The target is a phage protein from Acetobacteraceae.

Target sequence: MSNIPDSITLDDGRKLTLRELDPGDQLDLIEAAGSAMNSEAAGAWMGYAQMIASVTAIDDVPEQMPITKEEIKKLARKLGNAGVLAVQRTLYPEKQKEPGVADGSLSEEAATAKN

Starting nanobody, numbered sequentially along the chain: DVQLVESGGGLVQPGGSLRLSCAASGDISSLVNMGWYRQAPGKQRELVATIFSDGLTFYADSVKGRFTISRDNAKNTVYLQMNSLRPEDTAVYYCNAVAPGRDVFFVSYWGQGTLVTVSS

Co-folded model of the target and the binder:
């Protein structure tokens, strides 16, 4: 029994069927990332790819596991912002509290700059 | 927000070993992956190793077989065991964590870095 539900229903009425990725799926996504794995964006790329690849059906219509960058992008476009955000919230539930009281030096850049 | 504190850097002779630590704190329950990057003078920051939430690891070719990334979830700490160190491993090593963002899909958090110098 995984920690994620078998499906979710979006506010727009779409139903997304989800699954946990196994190690083979993860390796396929790393291979699809190619040179992105050499850059400082590697972690963010993989996070995004994992969310997209977790969707196995939209309104019970199966989606093929994406194993290339273009297939990942195509599925992402099909899901749209609403679809990807719904998957994100399901896979990575946000804690409902103020962020920790973080005094001193903080890093808050999105994806690119060093501290 | 997520705070990352690296430690374990220092001066070591070629062939030696070091173990880097990165303690994560703050809103860490939703981290997607953590990793180590390094930046030598005059070069771009490059990936060294990544550990994903399911435990899968990835290594840059230049360190494969010599470095091992691991995670202690109870301590929210990620380690980089660096063996058989070479002068070209000299760099500032940065810990990275990727978390879901509020206004963007993902946010990267970076530590302040720990210097590793490999020199005879």
């Amino acid at each position: 029994m995984s920690n994620i539900p078998d499906s979710i229903t979006l506010d727009d009425g779409r139903k997304l069927t989800l699954r946990e990725l196994d190690p083979g799926d993860q390796l396929d996504l790393i291979e699809a990332a190619g040179s992105a794995m050499n850059s400082e964006a590697a972690g963010a790329w993989m996070g995004y790819a994992q969310m997209i690849a977790s969707v196995t059906a939209i309104d019970d219509v199966p989606e093929q596991m994406p194993i290339t960058k273009e297939e990942i992008k195509k599925l992402a476009r099909k899901l749209g912002n609403a679809g990807v955000l719904a998957v994100q919230r399901t896979l990575y539930p946000e804690k409902q509290k103020e962020p920790g009281v973080a005094d001193g030096s903080l890093s808050e850049e999105a994806a690119t700059a060093k501290n | 927000d997520v705070q990352l504190v690296e430690s374990g850097g220092g001066l070591v002779q070629p062939g030696g070993s070091l173990r880097l630590s990165c303690a994560a704190s703050g809103d860490i329950s939703s981290l997607v992956n953590m990793g180590w990057y390094r930046q030598a003078p005059g070069k771009q920051r490059e990936l060294v190793a990544t550990i994903f939430s399911d435990g899968l690891t990835f290594y840059a070719d230049s360190v494969k077989g010599r470095f091992t990334i691991s995670r202690d979830n109870a301590k929210n700490t990620v380690y980089l065991q660096m063996n058989s160190l070479r002068p070209e491993d000299t760099a500032v090593y940065y810990c990275n964590a990727v978390a879901p963002g509020r206004d963007v899909f993902f946010v990267s958090y970076w530590g302040q870095g720990t210097l590793v110098t490999v020199s005879s």

All structures and outcomes here are computed predictions, not experimental measurements.

The starting binder has no reliable pose, so its CDR3 residues Asp103 and Phe106 have no assignable contacts. Is Asp103→Ser/Phe106→Leu predicted to be an improvement?

Result: Yes, a large one, and this candidate becomes the current lead. Leu106 rests against target Gly47, Tyr48 and Met51, with a backbone hydrogen bond to Tyr48, while Ser103 grazes target Glu108. Leucine may fit this helix better, and removing the aspartate may ease charge repulsion.

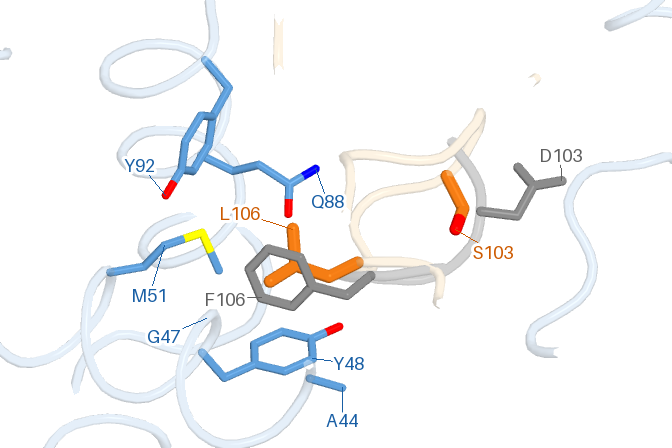
Asp103→Ser/Phe106→Leu, with old side chains gray, new ones orange and target residues, including Gly47, Tyr48 and Met51, blue. In every panel, a dashed line is a polar contact in that particular model; only those that persist from model to model count as bonds in the text.

In CDR1, Asn33 hydrogen-bonds to the backbone of target Gly43; in CDR3, Phe105 leans on target Tyr48. What happens to binding with Asn33→His/Phe105→Leu?

Result: It is predicted to fall sharply, and no dependable pose remains. Histidine may be unable to reproduce asparagine's close polar contact, though either mutation could be responsible.

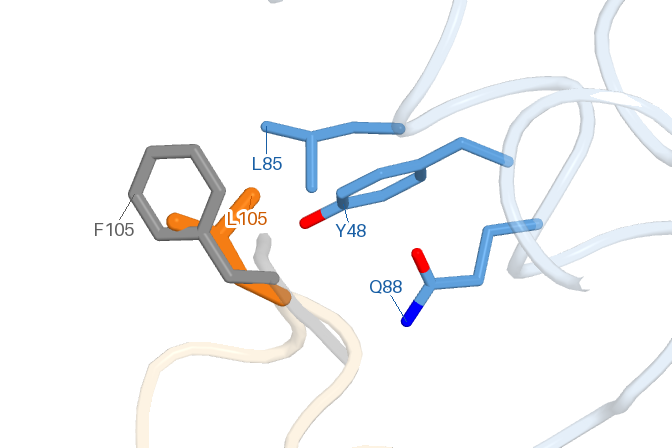
Phe105→Leu beside target Tyr48, Leu85 and Gln88.

Val32 in CDR1 touches target Tyr92, and Arg102 in CDR3 makes a backbone hydrogen bond with target Glu108. Is Val32→Trp/Arg102→His at least as good as the current lead?

Result: No, it is predicted to fall far short. The binder cannot be placed reliably, perhaps because tryptophan is too bulky for valine's space.

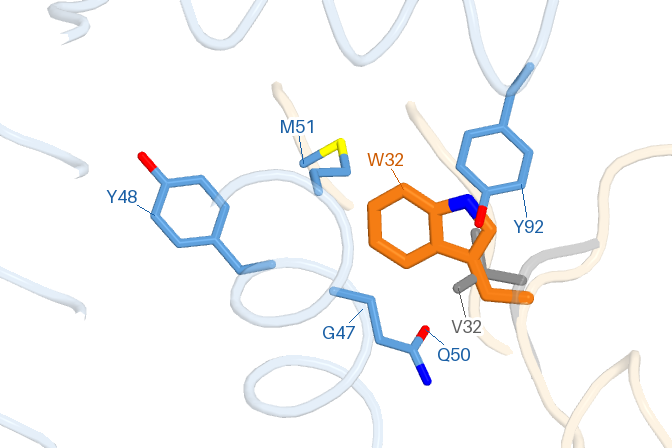
Val32→Trp with target Gln50, Met51 and Tyr92.

In CDR1, Ser30 lies against target Tyr92, while Asn33 bonds to target Gly43. Is Ser30→Leu/Asn33→Ser expected to improve on the current lead?

Result: No, the prediction is a large step backward, with no credible pose. Serine may be too short to keep the hydrogen bond at position 33.

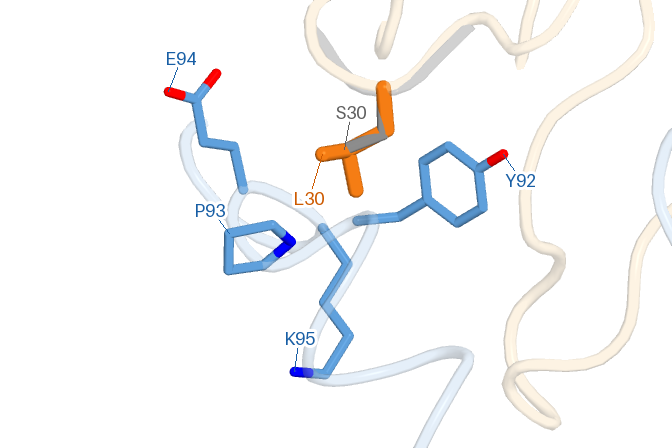
Ser30→Leu overlaid on the lead's pose, near target Tyr92 and Lys95.

Asn33→Ser/Tyr109→Glu changes the same asparagine and a CDR3 tyrosine that brushes target Ser107 and Glu108. What happens to binding?

Result: Predicted binding goes down. The binder shifts, and neither new residue keeps a consistent contact. Losing the bond to target Gly43 is a plausible cause, although Asn33→Ser again comes with a partner.

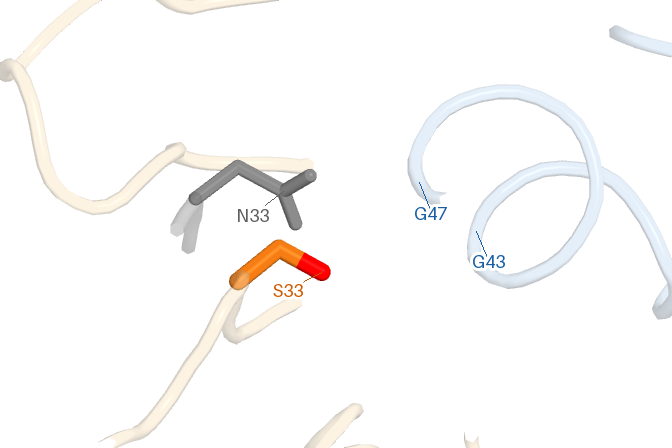
Asn33→Ser beside target Gly43 and Gly47.

Ser53 in CDR2 has no regular target partner, and Val104 in CDR3 only skims target Gln88. Does Ser53→Lys/Val104→Pro at least match the current lead?

Result: Yes, it is predicted to surpass it by far, and both mutations are kept. Lys53 reaches target Met1 and Tyr92, while Pro104 nestles against target Asn81 and Val84. Binder residues 101, 103 and 104 now make backbone hydrogen bonds to target Gln88, and binder Asp27 gains a salt bridge with target Lys95. Proline may stiffen the loop in a shape that presents its backbone to the glutamine, though lysine's reach could also contribute.

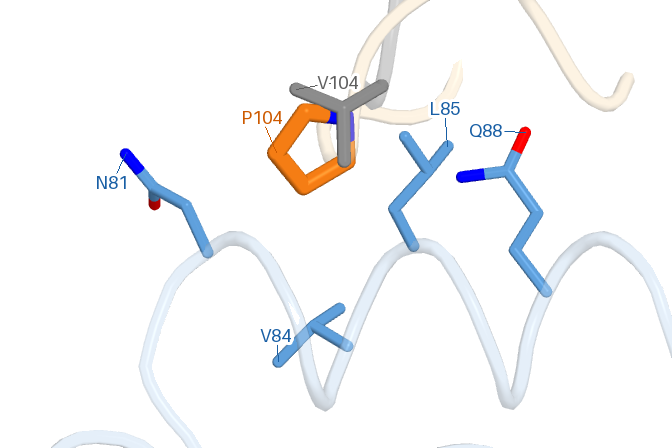
Val104→Pro with target Asn81, Val84, Leu85 and Gln88.

In CDR3, Arg102 now lightly touches target Leu85, while Ser108 has no lasting contact. Is Arg102→Ser/Ser108→Gln predicted to be an improvement?

Result: No, it is a computed step backward. Gln108 meets target Ala44, but Ser102 holds no contact, and binder Pro104 loses its contact with target Val84 and its bond to Gln88. Binder Leu106 also leaves that glutamine, suggesting that one new contact does not repay a loosened loop.

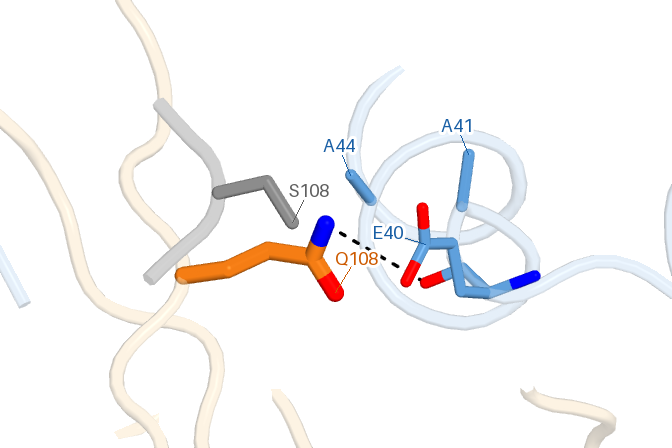
Ser108→Gln near target Glu40, Ala41 and Ala44.

Phe58 in CDR2 sits on target Ile30 and Met37, while binder Ser108 remains unengaged. What happens to binding with Phe58→Ile/Ser108→Gln?

Result: It is predicted to stay about level, so the lead is unchanged. Ile58 keeps both hydrophobic partners and adds target Met46, and Gln108 meets target Ala44. Binder Phe52 trades target Ile30 for Gln50. CDR1 gains contacts with target Pro93 and Lys95 but loses its salt bridge, so gains and losses may cancel.

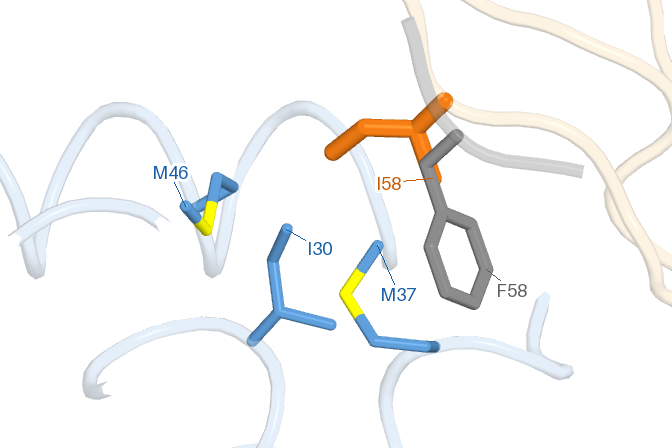
Phe58→Ile with target Ile30, Met37 and Met46.

Phe52 in CDR2 covers target Ile30 and Met46, and Pro100 in CDR3 presses against target Gln88 and Tyr92. Does Phe52→Lys/Pro100→Gly hold its own against the current lead?

Result: No, it falls far short in the prediction and has no trustworthy pose. Lysine brings charge to a hydrophobic patch, while glycine removes a ring and frees the backbone; either could be costly.

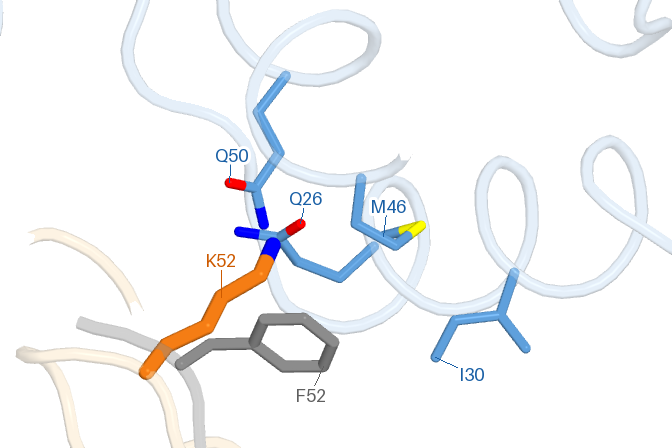
Phe52→Lys overlaid on the lead's pose, near target Ile30, Met46 and Gln50.

Phe52→Thr/Pro100→His replaces the same two contact residues. Is it expected to be an improvement?

Result: No, a large setback is predicted, again without a settled pose. Threonine may cover too little of the patch, and histidine lacks proline's backbone constraint.

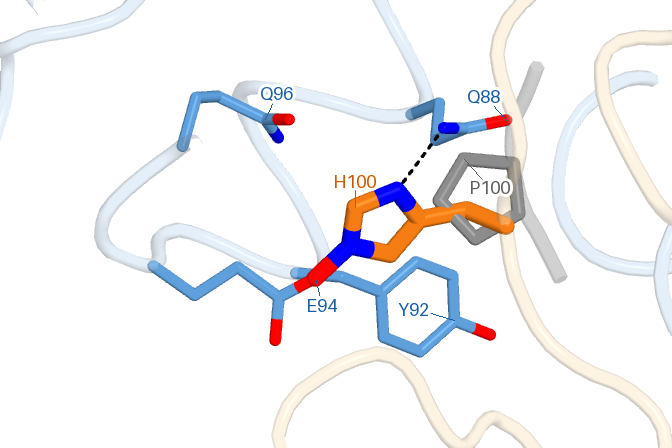
Pro100→His with target Gln88 and Tyr92.

Binder Ser30 now just grazes target Tyr92, and binder Phe105 rests on target Tyr48. What happens to binding with Ser30→Trp/Phe105→Ile?

Result: Modelled binding stays roughly the same, and the lead stands. In a shifted pose, Trp30 meets target Lys95, and Ile105 contacts target Tyr48, Met51, Val84, Leu85 and Gln88, with a backbone hydrogen bond to the last. These gains may be offset elsewhere: binder Pro104 leaves target Asn81 and Val84, binder Ser103 loses its hydrogen bond, and binder Arg102 approaches the like-charged target Arg89.

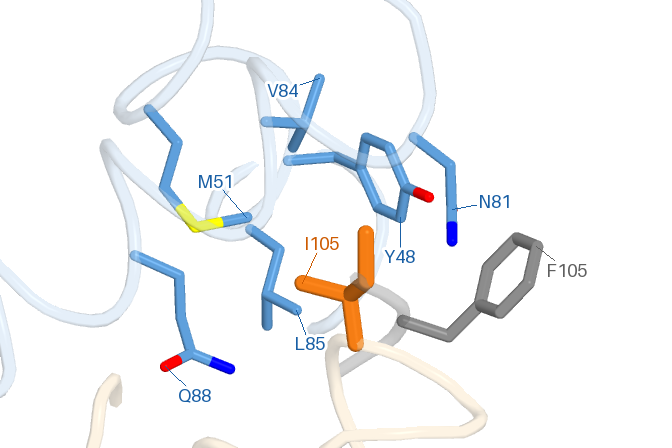
Phe105→Ile among target Tyr48, Met51, Val84, Leu85 and Gln88.

Met34 in CDR1 makes no consistent target contact, while binder Phe58 lies on target Ile30 and Met37. Is Met34→Val/Phe58→Ile at least as good as the current lead?

Result: Yes, it is predicted to surpass it and becomes the new lead. Ile58 keeps both partners, Val34 stays off the interface, and binder Phe52 again exchanges target Ile30 for Gln50. The contacts do not explain the gain. Since Phe58→Ile/Ser108→Gln only broke even, Val34 may help indirectly, or Gln108 may have masked a benefit of Ile58.

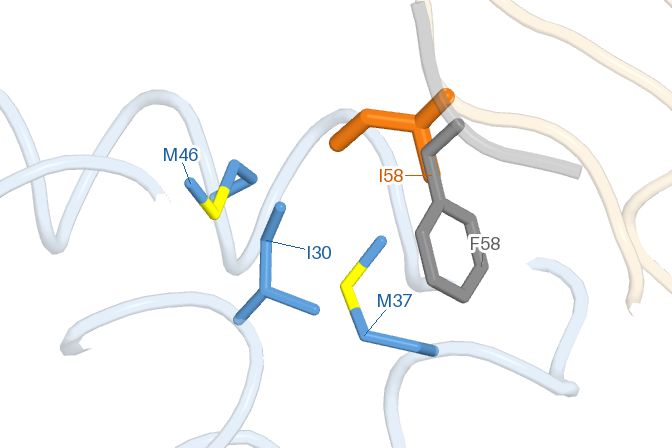
Phe58→Ile beside target Ile30, Met37 and Met46.

Binder Ile58 contacts target Ile30 and Met37, and binder Leu106 fits against target Gly47, Met51 and Gln88. Is Ile58→Ala/Leu106→Ile predicted to improve matters?

Result: No, it is a large computed step backward. Ala58 scarcely reaches its partners, and Ile106 lies on target Ala44, Gly47, Tyr48 and Met51. The pose shifts, bringing binder Phe105 onto target Asn81, Val84 and Leu85, while binder Phe52, Ser103 and Pro104 lose contacts. Alanine is probably too small, and isoleucine's branching near the backbone may displace CDR3.

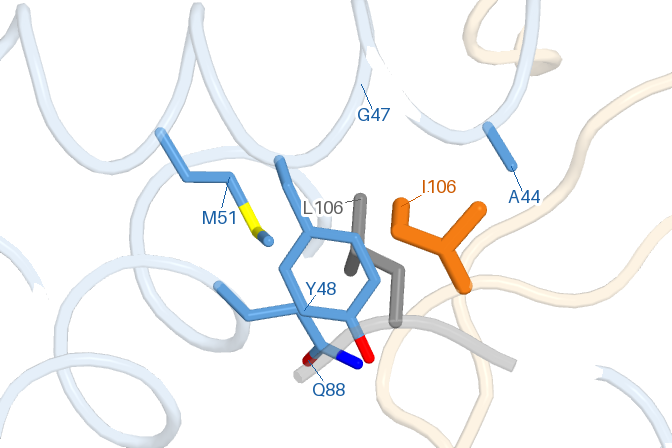
Leu106→Ile with target Ala44, Gly47, Tyr48 and Met51.

Binder Phe105 and Leu106 together cover target Gly47, Tyr48, Met51 and Gln88. What happens to binding with Phe105→Gly/Leu106→Lys?

Result: It is expected to drop steeply, and no reliable pose emerges. Deleting one hydrophobic side chain and charging its neighbor probably suits this largely nonpolar surface poorly.

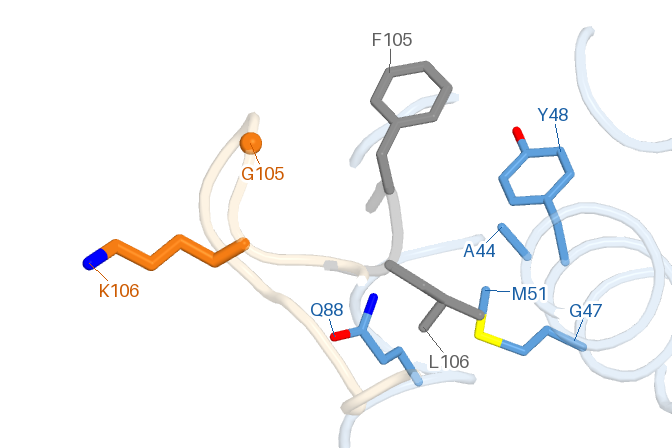
Phe105→Gly/Leu106→Lys overlaid on the lead's pose, near target Gly47, Tyr48 and Met51.

Binder Asn33 bonds to target Gly43, and binder Pro104 engages target Asn81, Val84 and Gln88. Does Asn33→Leu/Pro104→Val at least match the current lead?

Result: No, it is predicted to fall far short, with its placement uncertain. Leucine's side chain cannot form hydrogen bonds, and restoring valine may relax the loop; their separate costs are unknown.

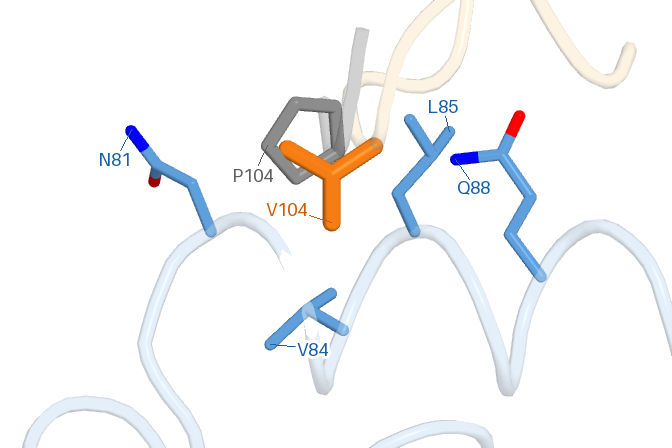
Pro104→Val overlaid on the lead's pose, near target Asn81, Val84 and Gln88.

Asp54 in CDR2 brushes target Gln26, while binder Leu106 touches target Gly47, Met51 and Gln88. Is Asp54→Asn/Leu106→Phe predicted to be an improvement?

Result: No, it is a modelled step backward. Asn54 skims target Gln50, and Phe106 adds target Tyr48 and Tyr92. Binder Tyr37 and Leu56 gain contacts too, but backbone hydrogen bonds disappear between binder Leu47 and target Asn38, and between binder Gly101 and target Gln88. The larger ring may push these out of alignment.

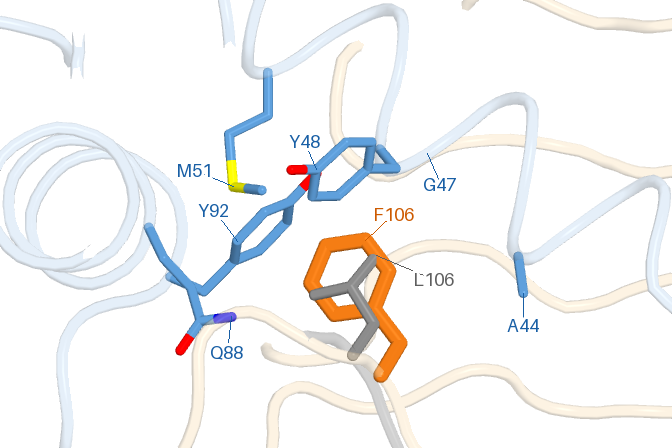
Leu106→Phe among target Gly47, Tyr48, Met51, Gln88 and Tyr92.

The best design overall carries Met34→Val/Ser53→Lys/Phe58→Ile/Asp103→Ser/Val104→Pro/Phe106→Leu. It has a confidently modelled interface and is predicted to bind far better than the start.

Final sequence: DVQLVESGGGLVQPGGSLRLSCAASGDISSLVNVGWYRQAPGKQRELVATIFKDGLTIYADSVKGRFTISRDNAKNTVYLQMNSLRPEDTAVYYCNAVAPGRSPFLVSYWGQGTLVTVSS

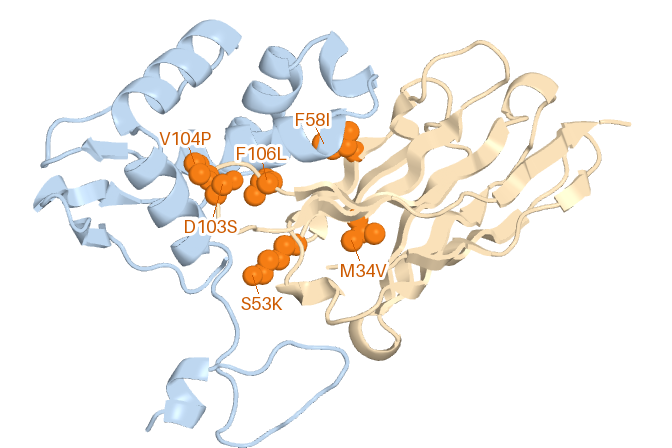
The final complex, with the target pale blue, the binder pale orange and side chains that differ from the start as orange spheres.

The predictions favor a CDR3 that offers target Gln88 backbone hydrogen bonds from positions 101, 103 and 104, with prolines at 100 and 104 probably holding its shape. They favor a hydrophobic residue at binder position 105, phenylalanine or isoleucine, against target Tyr48, and leucine at 106 against target Gly47 and Met51.

Elsewhere, the preferred binder keeps Asn33 for the backbone of target Gly43, Phe52 and Ile58 for the hydrophobic patch of target Ile30, Met37 and Met46, and Val32 and Lys53 beside target Tyr92. Its framework participates too, with Tyr37, Arg45 and Trp110 around target Glu40 and Leu47 bonded to target Asn38.

Because the mutations come in pairs, these preferences are inferences. The predictions argue against replacing binder Asn33 or either proline, shrinking or charging the hydrophobic contact residues, and adding contacts at the expense of the backbone hydrogen bonds.